# Supplementary Note: Binder Residues at a DUF4262 Domain Surface

## The target site and the starting interface

The most distinctive residue of this site is a glutamate, a negatively charged side chain on a loop beside a largely greasy surface. It belongs to the target, a bacterial DUF4262 domain-containing protein. The binder is a nanobody, whose loops CDR1, CDR2 and CDR3 face the target.

Target sequence: MIDPTVIDNKLQDDIKNFGLQVLYIMEDEQGPGFSYSIGLYESYGHPEIIMVGLKQDLMHTLINNMAYDIKDGKVFIPFKYEADILDDFECYFVEVEKSNYDAYVGQAQKYYKRDGFPLLQCIYPTVKGIYPWEDEWPESIKDLQPILGPLK

Starting binder sequence: QVQLQESGGGLVQAGGSLRLSCAASGGTSSIGVMGWFRQAPGKEREFVAASDWGFGSTYYADSVRGRFTISRDNAKNTVYLEMNSLKPEDTAVYYCAASELLLLSDNFKKRAEFWGQGTQVTVSS

This is the structural model for those sequences.
Amino acid sequence: MIDPTVIDNKLQDDIKNFGLQVLYIMEDEQGPGFSYSIGLYESYGHPEIIMVGLKQDLMHTLINNMAYDIKDGKVFIPFKYEADILDDFECYFVEVEKSNYDAYVGQAQKYYKRDGFPLLQCIYPTVKGIYPWEDEWPESIKDLQPILGPLK
Amino acid sequence: QVQLQESGGGLVQAGGSLRLSCAASGGTSSIGVMGWFRQAPGKEREFVAASDWGFGSTYYADSVRGRFTISRDNAKNTVYLEMNSLKPEDTAVYYCAASELLLLSDNFKKRAEFWGQGTQVTVSS
Repeated sequence: MIDPTVIDNKLQDDIKNFGLQVLYIMEDEQGPGFSYSIGLYESYGHPEIIMVGLKQDLMHTLINNMAYDIKDGKVFIPFKYEADILDDFECYFVEVEKSNYDAYVGQAQKYYKRDGFPLLQCIYPTVKGIYPWEDEWPESIKDLQPILGPLK
Repeated sequence: QVQLQESGGGLVQAGGSLRLSCAASGGTSSIGVMGWFRQAPGKEREFVAASDWGFGSTYYADSVRGRFTISRDNAKNTVYLEMNSLKPEDTAVYYCAASELLLLSDNFKKRAEFWGQGTQVTVSS
């Protein structure tokens, strides 16, 4: 019996036609919901992008907005604050450690056939500009946005 | 300390309309997402609608989509819920909720930090 290694036609068509597909994983008892891209690396030589803890539609919009900018030549750099994703607020990017790939980006691993693609997490603040690693990060959302790699 | 105060509840006939208000005070710089939940007798509190600060996006439960409209006046730190075409099943205590989150999370009920005391809405048939 042979396991299929055939890439999903929908996924492959989306990457060909749009440069990426954005996948959503629903919240469960192990963690908050998240979305990530597949195709940014193949299409543009840019790391894939993951966001955690927002509504599906919001993460979909934000990742596609970044993809549009990437198509136009924008390069998001790890360990840097980026002002052009949110109005009046900055996002922070970290490289996602390979040890987190199995838990988060299985369909990208299947598409790229292992962990041979870079992945960035786009991290957003509270309305006060507080980030998840800061002491003032609200208790009610303490686990909403796990940080998936080193901060520097 | 953030405080939320709902107003505008009451008794209304089926098919009627009602407008709820929720005014925030105390530490209002801590308020990003604001929204509404409701709890009917014997049921769990359920999401109704929310508005975020970051995009100005609005979100609705399927049961109220097309009948309810949420709006927000950031200068007054007030959120409104216009309820039209009301049905007896809309009868509930309506609660205002808020969070420091800039954008709506995927479980706002769990993540909301601030809650009002609730206002009763009763829709008679």

Numbering is sequential along each chain. The glutamate is E27. Around it the target offers greasy side chains (L54, L58, L62, F89, V127, I141, L144) and two lysines, K55 and K128. In the starting binder, CDR2 places W53 against F89 and F55 against L58 and L62, while CDR3 supplies most of the remaining contacts.

Both the structures and the verdicts on binding are computed; nothing here was measured. Each trial alters the parent, which is the most favorable design up to that point.

## CDR3 beside E27 and CDR2 beside K55

Trial 1 makes the change D to G at position 106 of the binder, in CDR3. The result is predicted to bind far more tightly, and G106 enters the parent. D106 sits close to E27, and its side chain hydrogen-bonds to the backbone of target G33. G106 loses both interactions but keeps a backbone-to-backbone hydrogen bond with target G53. Relief of repulsion between two negative charges is a likely reason, even though binder N107 also loses its contact with E27.

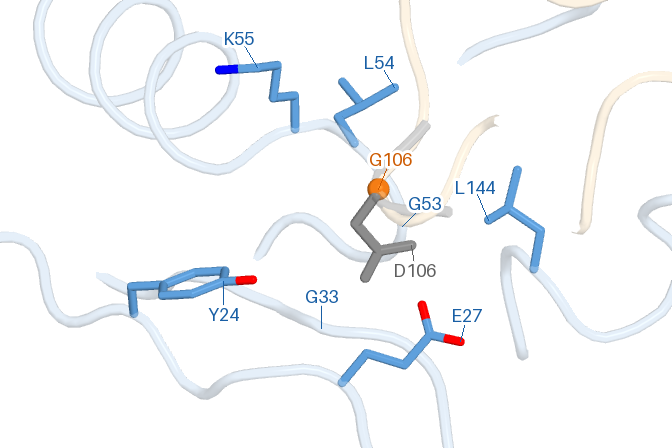
D to G at position 106, with the old side chain in gray, the new one in orange and target residues, including E27, G33 and G53, in blue. Only one of the repeated predictions is pictured each time, with dashes for its possible hydrogen bonds; the text follows the consensus of the predictions, so the two can differ.

Trial 2 makes the change Y to H at position 59, in CDR2. Predicted binding is greatly reduced, so Y59 stays. Tyrosine rests against target K55, and histidine does the same. Histidine is smaller, but the contacts listed do not explain so large a loss.

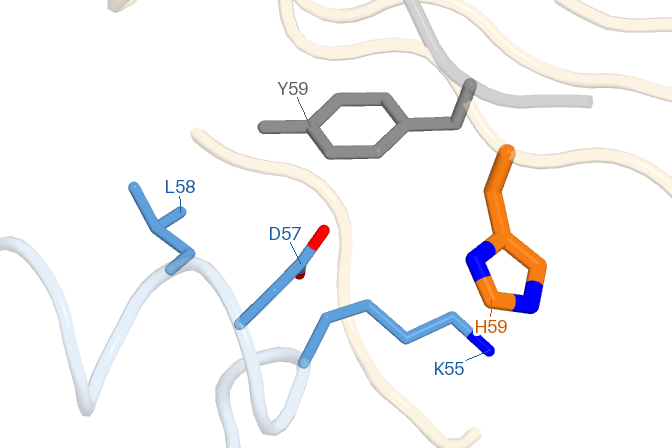
Y to H at position 59, near target residues K55, D57 and L58.

## The middle of CDR3

Trial 3 makes the change S to A at position 105. It ranks far lower than the parent, which is kept. Both side chains touch target L144. Elsewhere, binder E100 gains a salt bridge with K128, while binder K110 loses one with E27. Losing that attraction to E27 may contribute, though the contacts of residue 105 itself give little away.

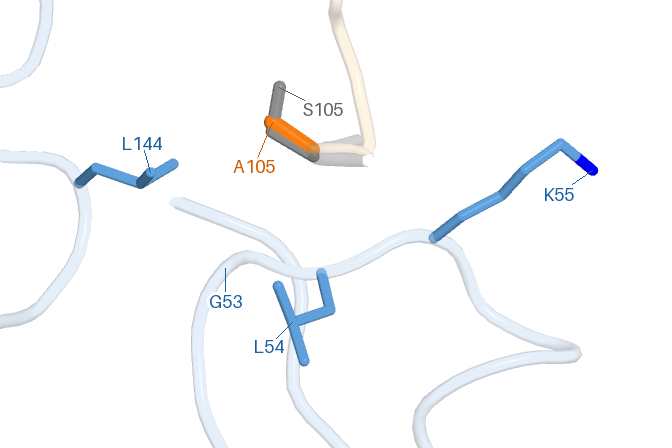
S to A at position 105, near target residues G53, L54, K55 and L144.

Trial 4 makes the change N to K at position 107. This is computed to be strongly unfavorable, and N107 remains. In the parent, N107 makes only slight contact with E27. Lysine's positive charge might be expected to suit that glutamate, but the variant's placement on the target is not reliably modelled, so the cause stays open.

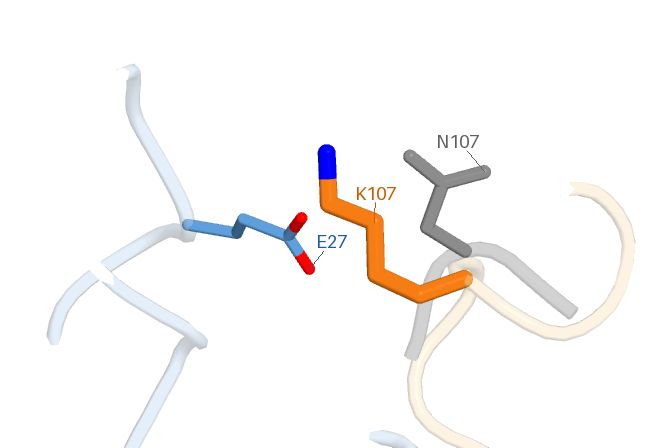
N to K at position 107, with the variant laid onto the earlier design's pose, near target E27.

## The F89 and V127 patch

Trial 5 makes the change L to M at position 102. The variant is predicted to bind much more weakly, and the parent is unchanged. L102 lies against target F89, P125 and V127; with methionine, no dependable pose is predicted. Methionine is greasy too, but unbranched and more flexible, so the compact shape of leucine may matter here.

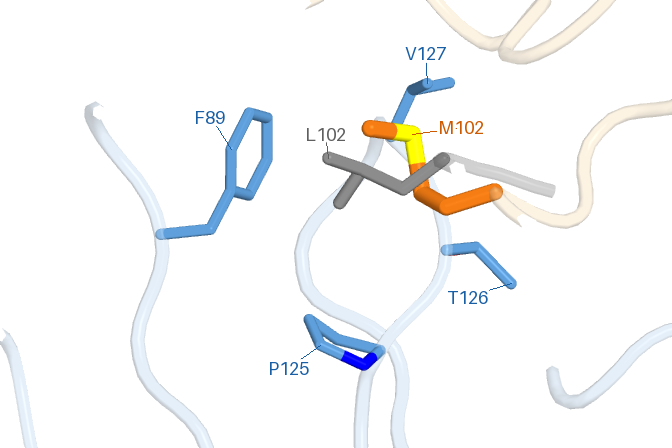
L to M at position 102, with the variant laid onto the earlier design's pose, near target residues F89, P125, T126 and V127.

Trial 6 makes the change L to E at position 102. Affinity is expected to fall sharply, and L102 is retained. The same three greasy neighbors would now face a negative charge, and again the predicted pose cannot be trusted. Glutamate probably pays a cost for leaving water without finding a partner among them.

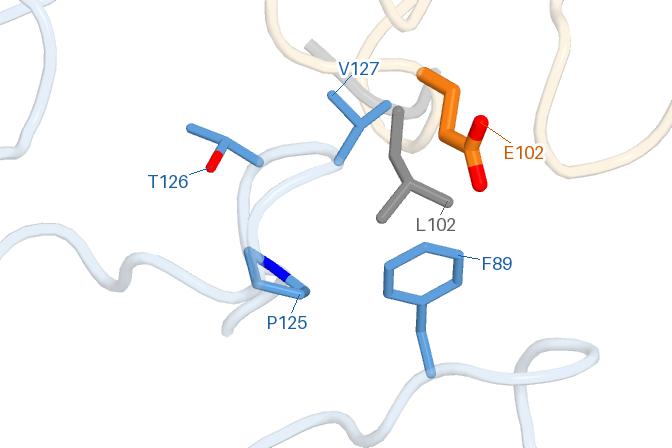
L to E at position 102, with the variant laid onto the earlier design's pose, near target residues F89, P125, T126 and V127.

## From L58 and L62 to K55

Trial 7 makes two changes together: F to Q at position 55, in CDR2, and L to V at position 104, in CDR3. The pair ranks far lower, and neither is carried forward. F55 covers target L58 and L62, whereas L104 rests on K55 and pairs with it backbone to backbone. Neither new residue has a dependable pose. Polar glutamine is probably a poor substitute for an aromatic ring beside two leucines, but this trial cannot divide the loss between the two changes.

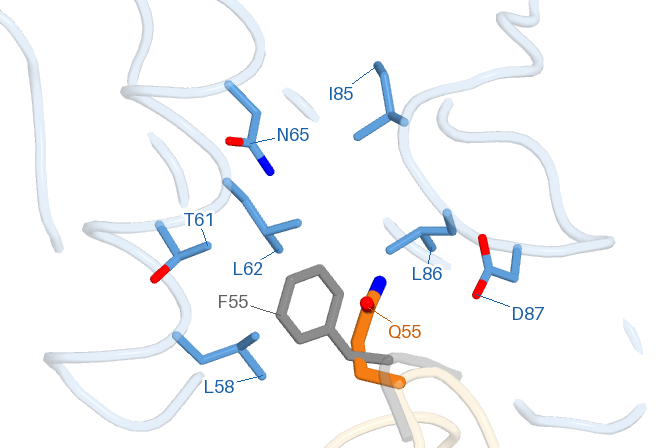
F to Q at position 55, near target residues including L58, L62 and L86.

## The I141 and L144 patch

Trial 8 makes the change R to Y at position 111, in CDR3. Predicted binding is improved, and Y111 joins G106 in the parent. R111 forms a salt bridge with E27 and lies against target I141 and L144. Y111 gives up the salt bridge but keeps both greasy contacts, while N107 now hydrogen-bonds to E27. Tyrosine, part aromatic and part polar, may suit greasy residues close to a charged one. The gain comes despite lost contacts from binder L103 to L58 and L86, and from S105 to L144.

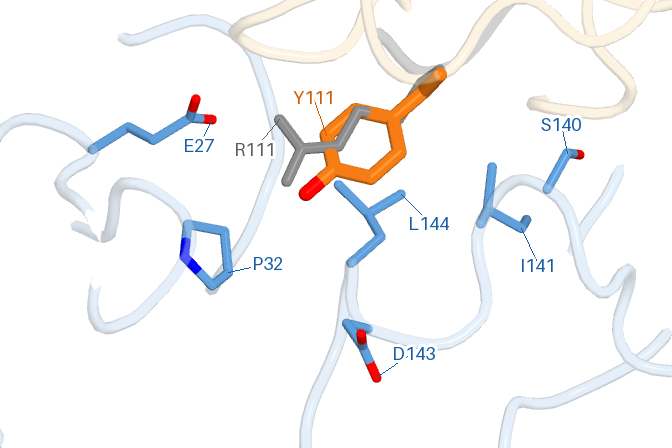
R to Y at position 111, near target residues including E27, I141 and L144.

Trial 9 makes two changes together: Y to H at position 59 and L to M at position 101. This pair is predicted to bind more tightly, and both changes enter the parent beside G106 and Y111. H59 keeps the contacts of Y59 with target K55 and L58, and M101 keeps those of L101 with I141 and L144. The side chain of S105 gains a hydrogen bond to the backbone of G53, while G106 loses its own backbone bond there. Histidine was unfavorable in trial 2, so either M101 or the altered parent may account for the difference; the pair does not say which.

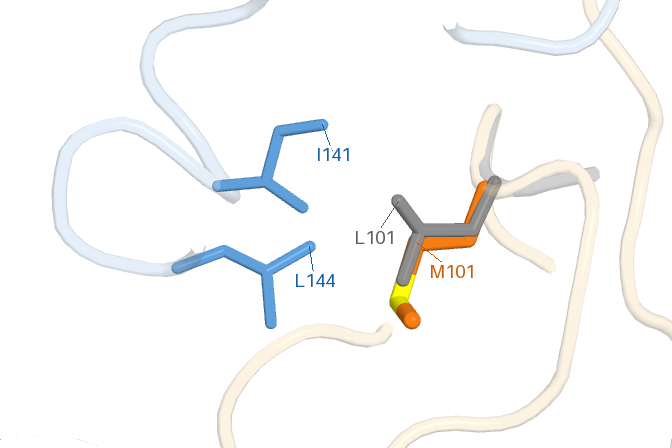
L to M at position 101, near target residues I141 and L144.

Trial 10 makes the change Y to E at position 111. It is computed to be highly unfavorable, and Y111 stays. Glutamate still touches I141 but loses L144. The hydrogen bonds from S105 to G53 and from N107 to E27 also disappear, as does contact between H59 and L58. A negative charge is probably ill suited to this greasy patch.

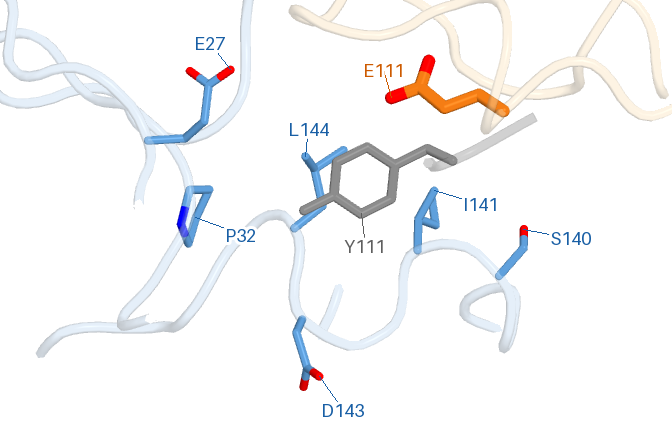
Y to E at position 111, near target residues including E27, I141 and L144.

Trial 11 makes the change Y to I at position 111. Predicted binding drops by a large margin, leaving the parent as it was. Isoleucine also reaches I141 but not L144, and N107 lets go of E27. New contacts elsewhere, including a hydrogen bond from binder S30 to K128, do not make up for this. Greasy character alone seems insufficient; the smaller side chain has neither tyrosine's ring nor its polar group.

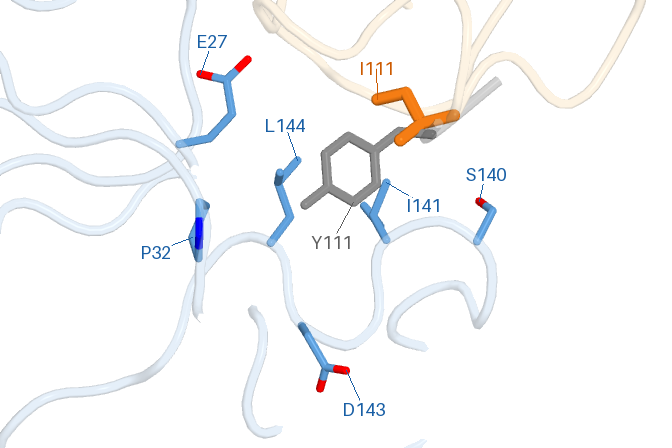
Y to I at position 111, near target residues including E27, I141 and L144.

## K55, K128 and the loops around them

Trial 12 makes the change L to N at position 104. The variant ranks far lower, and L104 is kept. In the parent, L104 lies against K55 and shares a backbone-to-backbone hydrogen bond with it; the asparagine variant has no trustworthy pose. A shorter, polar side chain probably offers less cover to the greasy part of the lysine.

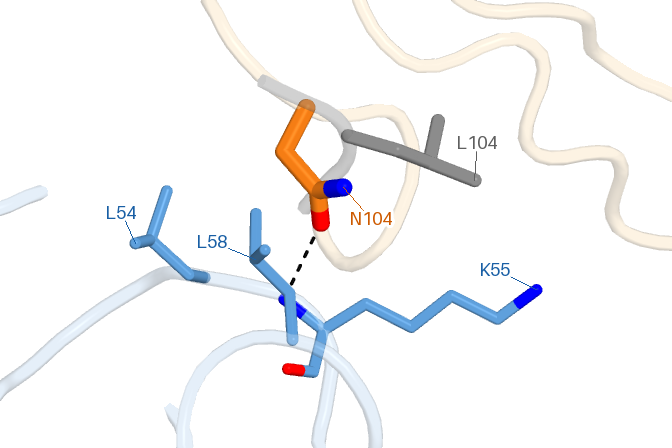
L to N at position 104, near target residues L54, K55 and L58.

Trial 13 makes the change G to D at position 106. Predicted binding is essentially unchanged, and the parent keeps G106. Glycine has only light contact with target G53, L54 and K55. Aspartate hydrogen-bonds to target Y24 and rests against K55, with no close approach to E27 listed. The penalty suggested by trial 1 may therefore depend on the surrounding residues, which have since changed.

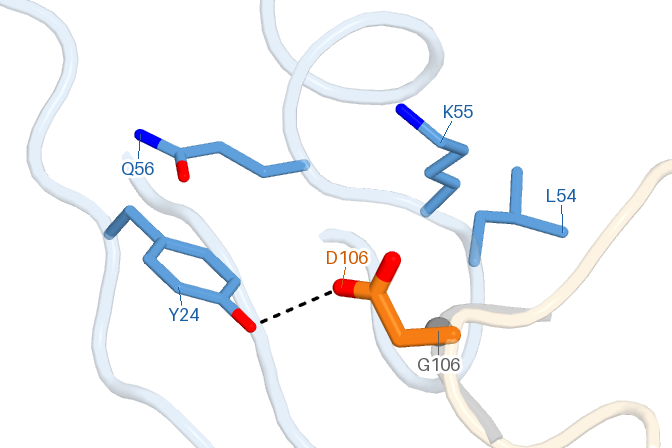
G to D at position 106, near target residues Y24, L54, K55 and Q56.

Trial 14 makes the change S to D at position 30, in CDR1. Expected affinity is about the same, so S30 remains. Serine touches V127 and K128 only lightly, while aspartate forms a salt bridge with K128. The cost of drawing both charges out of water may cancel the benefit.

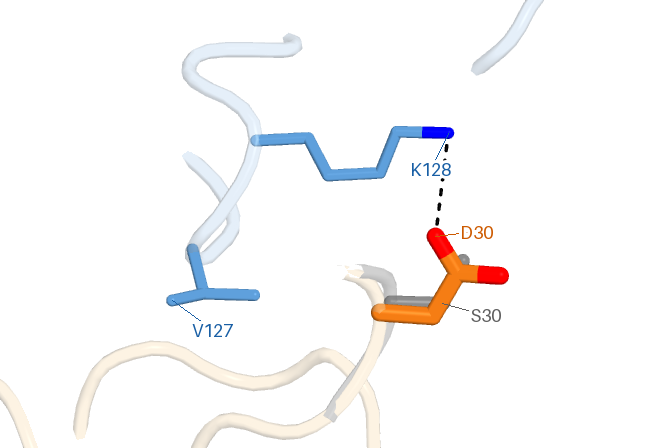
S to D at position 30, near target residues V127 and K128.

Trial 15 makes two changes together: L to Y at position 104 and G to N at position 106. The pair ranks level with the parent, and neither change is carried forward. Y104 preserves both the backbone pairing and the side-chain contact with K55. N106 takes up a hydrogen bond to E27 just as N107 loses its own, so one polar contact appears to replace another. Binder K110 gains a salt bridge with target D143, while E113 loses a hydrogen bond to S140.

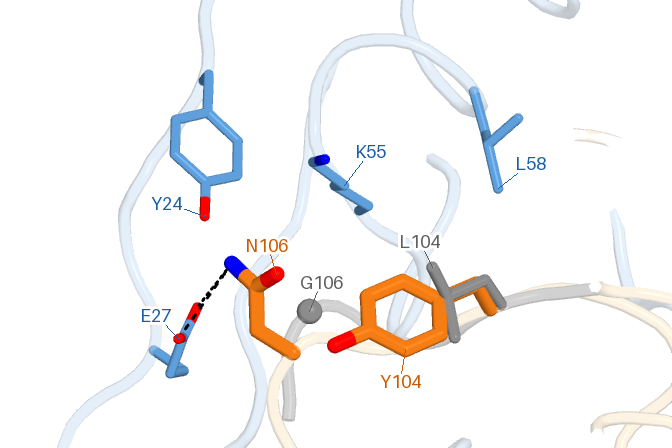
L to Y at position 104 and G to N at position 106, near target residues Y24, E27, K55 and L58.

## CDR3 between G53 and L144

Trial 16 makes the change S to Y at position 105. This is predicted to weaken binding severely, and S105 stays. The serine side chain hydrogen-bonds to the backbone of G53; tyrosine loses that bond and lies against L144 instead. Several contacts appear elsewhere, among them binder M101 with target W137, yet they do not rescue the design. The much larger side chain probably does not fit without disturbing its neighbors.

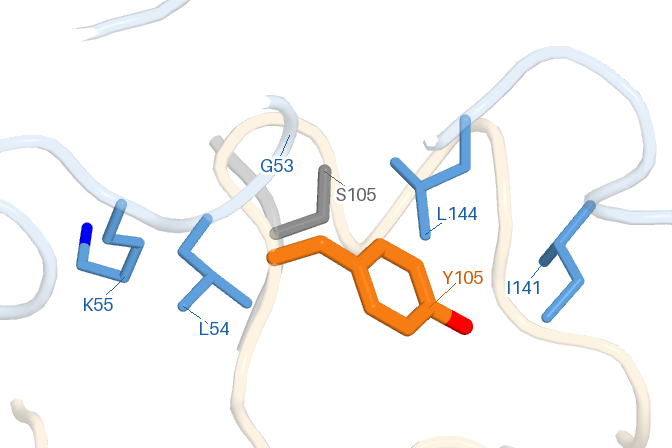
S to Y at position 105, near target residues including G53, I141 and L144.

Trial 17 makes two changes together: L to W at position 103 and Y to P at position 111. Predicted binding is greatly reduced, and the parent stands. L103 rests on L54, and Y111 on I141 and L144; neither replacement is reliably placed. Tryptophan is far bulkier than leucine, and proline lacks the aromatic ring, but the separate effects are unknown.

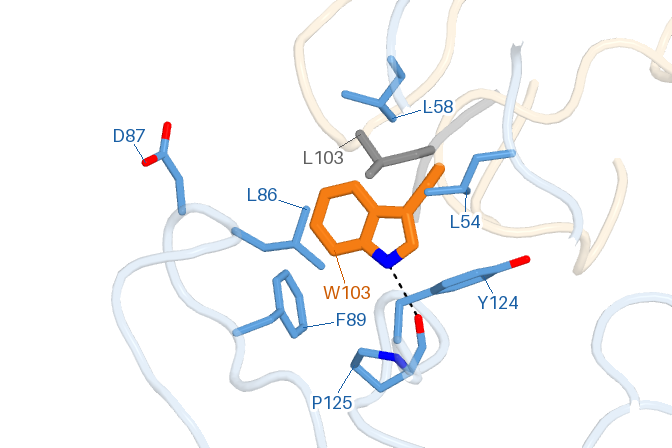
L to W at position 103, near target residues including L54, L58 and F89.

Trial 18 makes the change Y to F at position 111. It is expected to reduce affinity greatly, so Y111 is retained. Only a hydroxyl group is removed, yet F111 has no lasting contact with the target, and N107 again loses E27. The hydroxyl seems important, but no hydrogen bond from Y111 to the target is listed, so its role remains unclear.

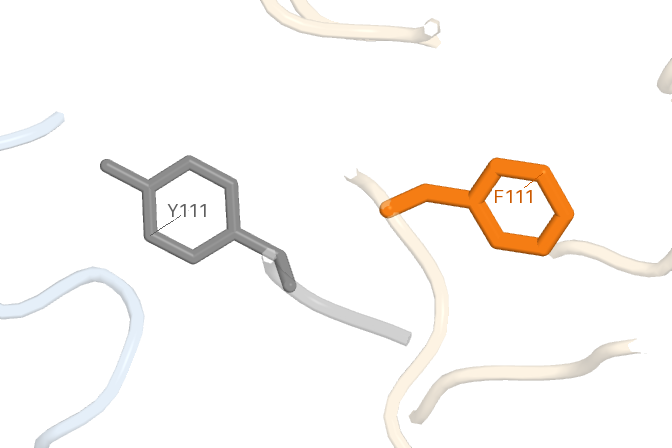
Y to F at position 111, with the old binder laid onto the new pose and no target residue close enough to be drawn.

## The final design

The overall best is the parent that emerged from trial 9. It carries H59, M101, G106 and Y111, and is predicted to bind far more tightly than the starting design.

Final binder sequence: QVQLQESGGGLVQAGGSLRLSCAASGGTSSIGVMGWFRQAPGKEREFVAASDWGFGSTHYADSVRGRFTISRDNAKNTVYLEMNSLKPEDTAVYYCAASEMLLLSGNFKKYAEFWGQGTQVTVSS

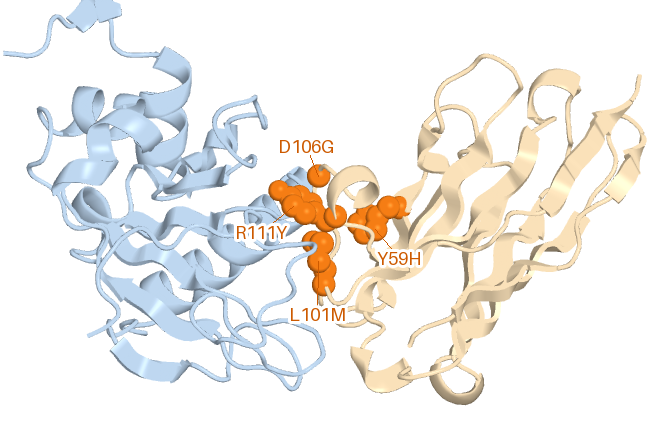
The whole final complex, with the target in pale blue, the binder in pale orange and the side chains that differ from the start as orange spheres.

## What this target wants from a binder

The predictions favor a greasy CDR3 core with a few carefully placed polar groups. Position 102 wants leucine against F89 and V127: even methionine fares badly, and a charge does too. Position 104 favors a side chain that can cover K55. Leucine does so, asparagine fails, and tyrosine is tolerated alongside N106; valine was tried only with Q55, in a losing pair.

Position 111 calls for tyrosine beside I141 and L144. It outranks arginine, while glutamate, isoleucine and phenylalanine are all much worse, so neither greasiness nor an aromatic ring is enough. Position 105 wants a small polar serine, since both alanine and tyrosine lose heavily. Asparagine at 107 can hydrogen-bond to E27, and lysine is no substitute despite its opposite charge.

Other lessons are looser. Glycine at 106 helped greatly at first, but aspartate later matched it, so avoiding negative charge near E27 is sensible but depends on context. Position 30 accepts serine or aspartate. H59 and M101 succeed together, though histidine failed alone in an earlier parent. F55 against L58 and L62, and L103 against L54, are best left greasy and moderate in size, but their replacements were tested only in pairs. W53, against F89 and V127, was never varied, so its importance is inferred from contact alone.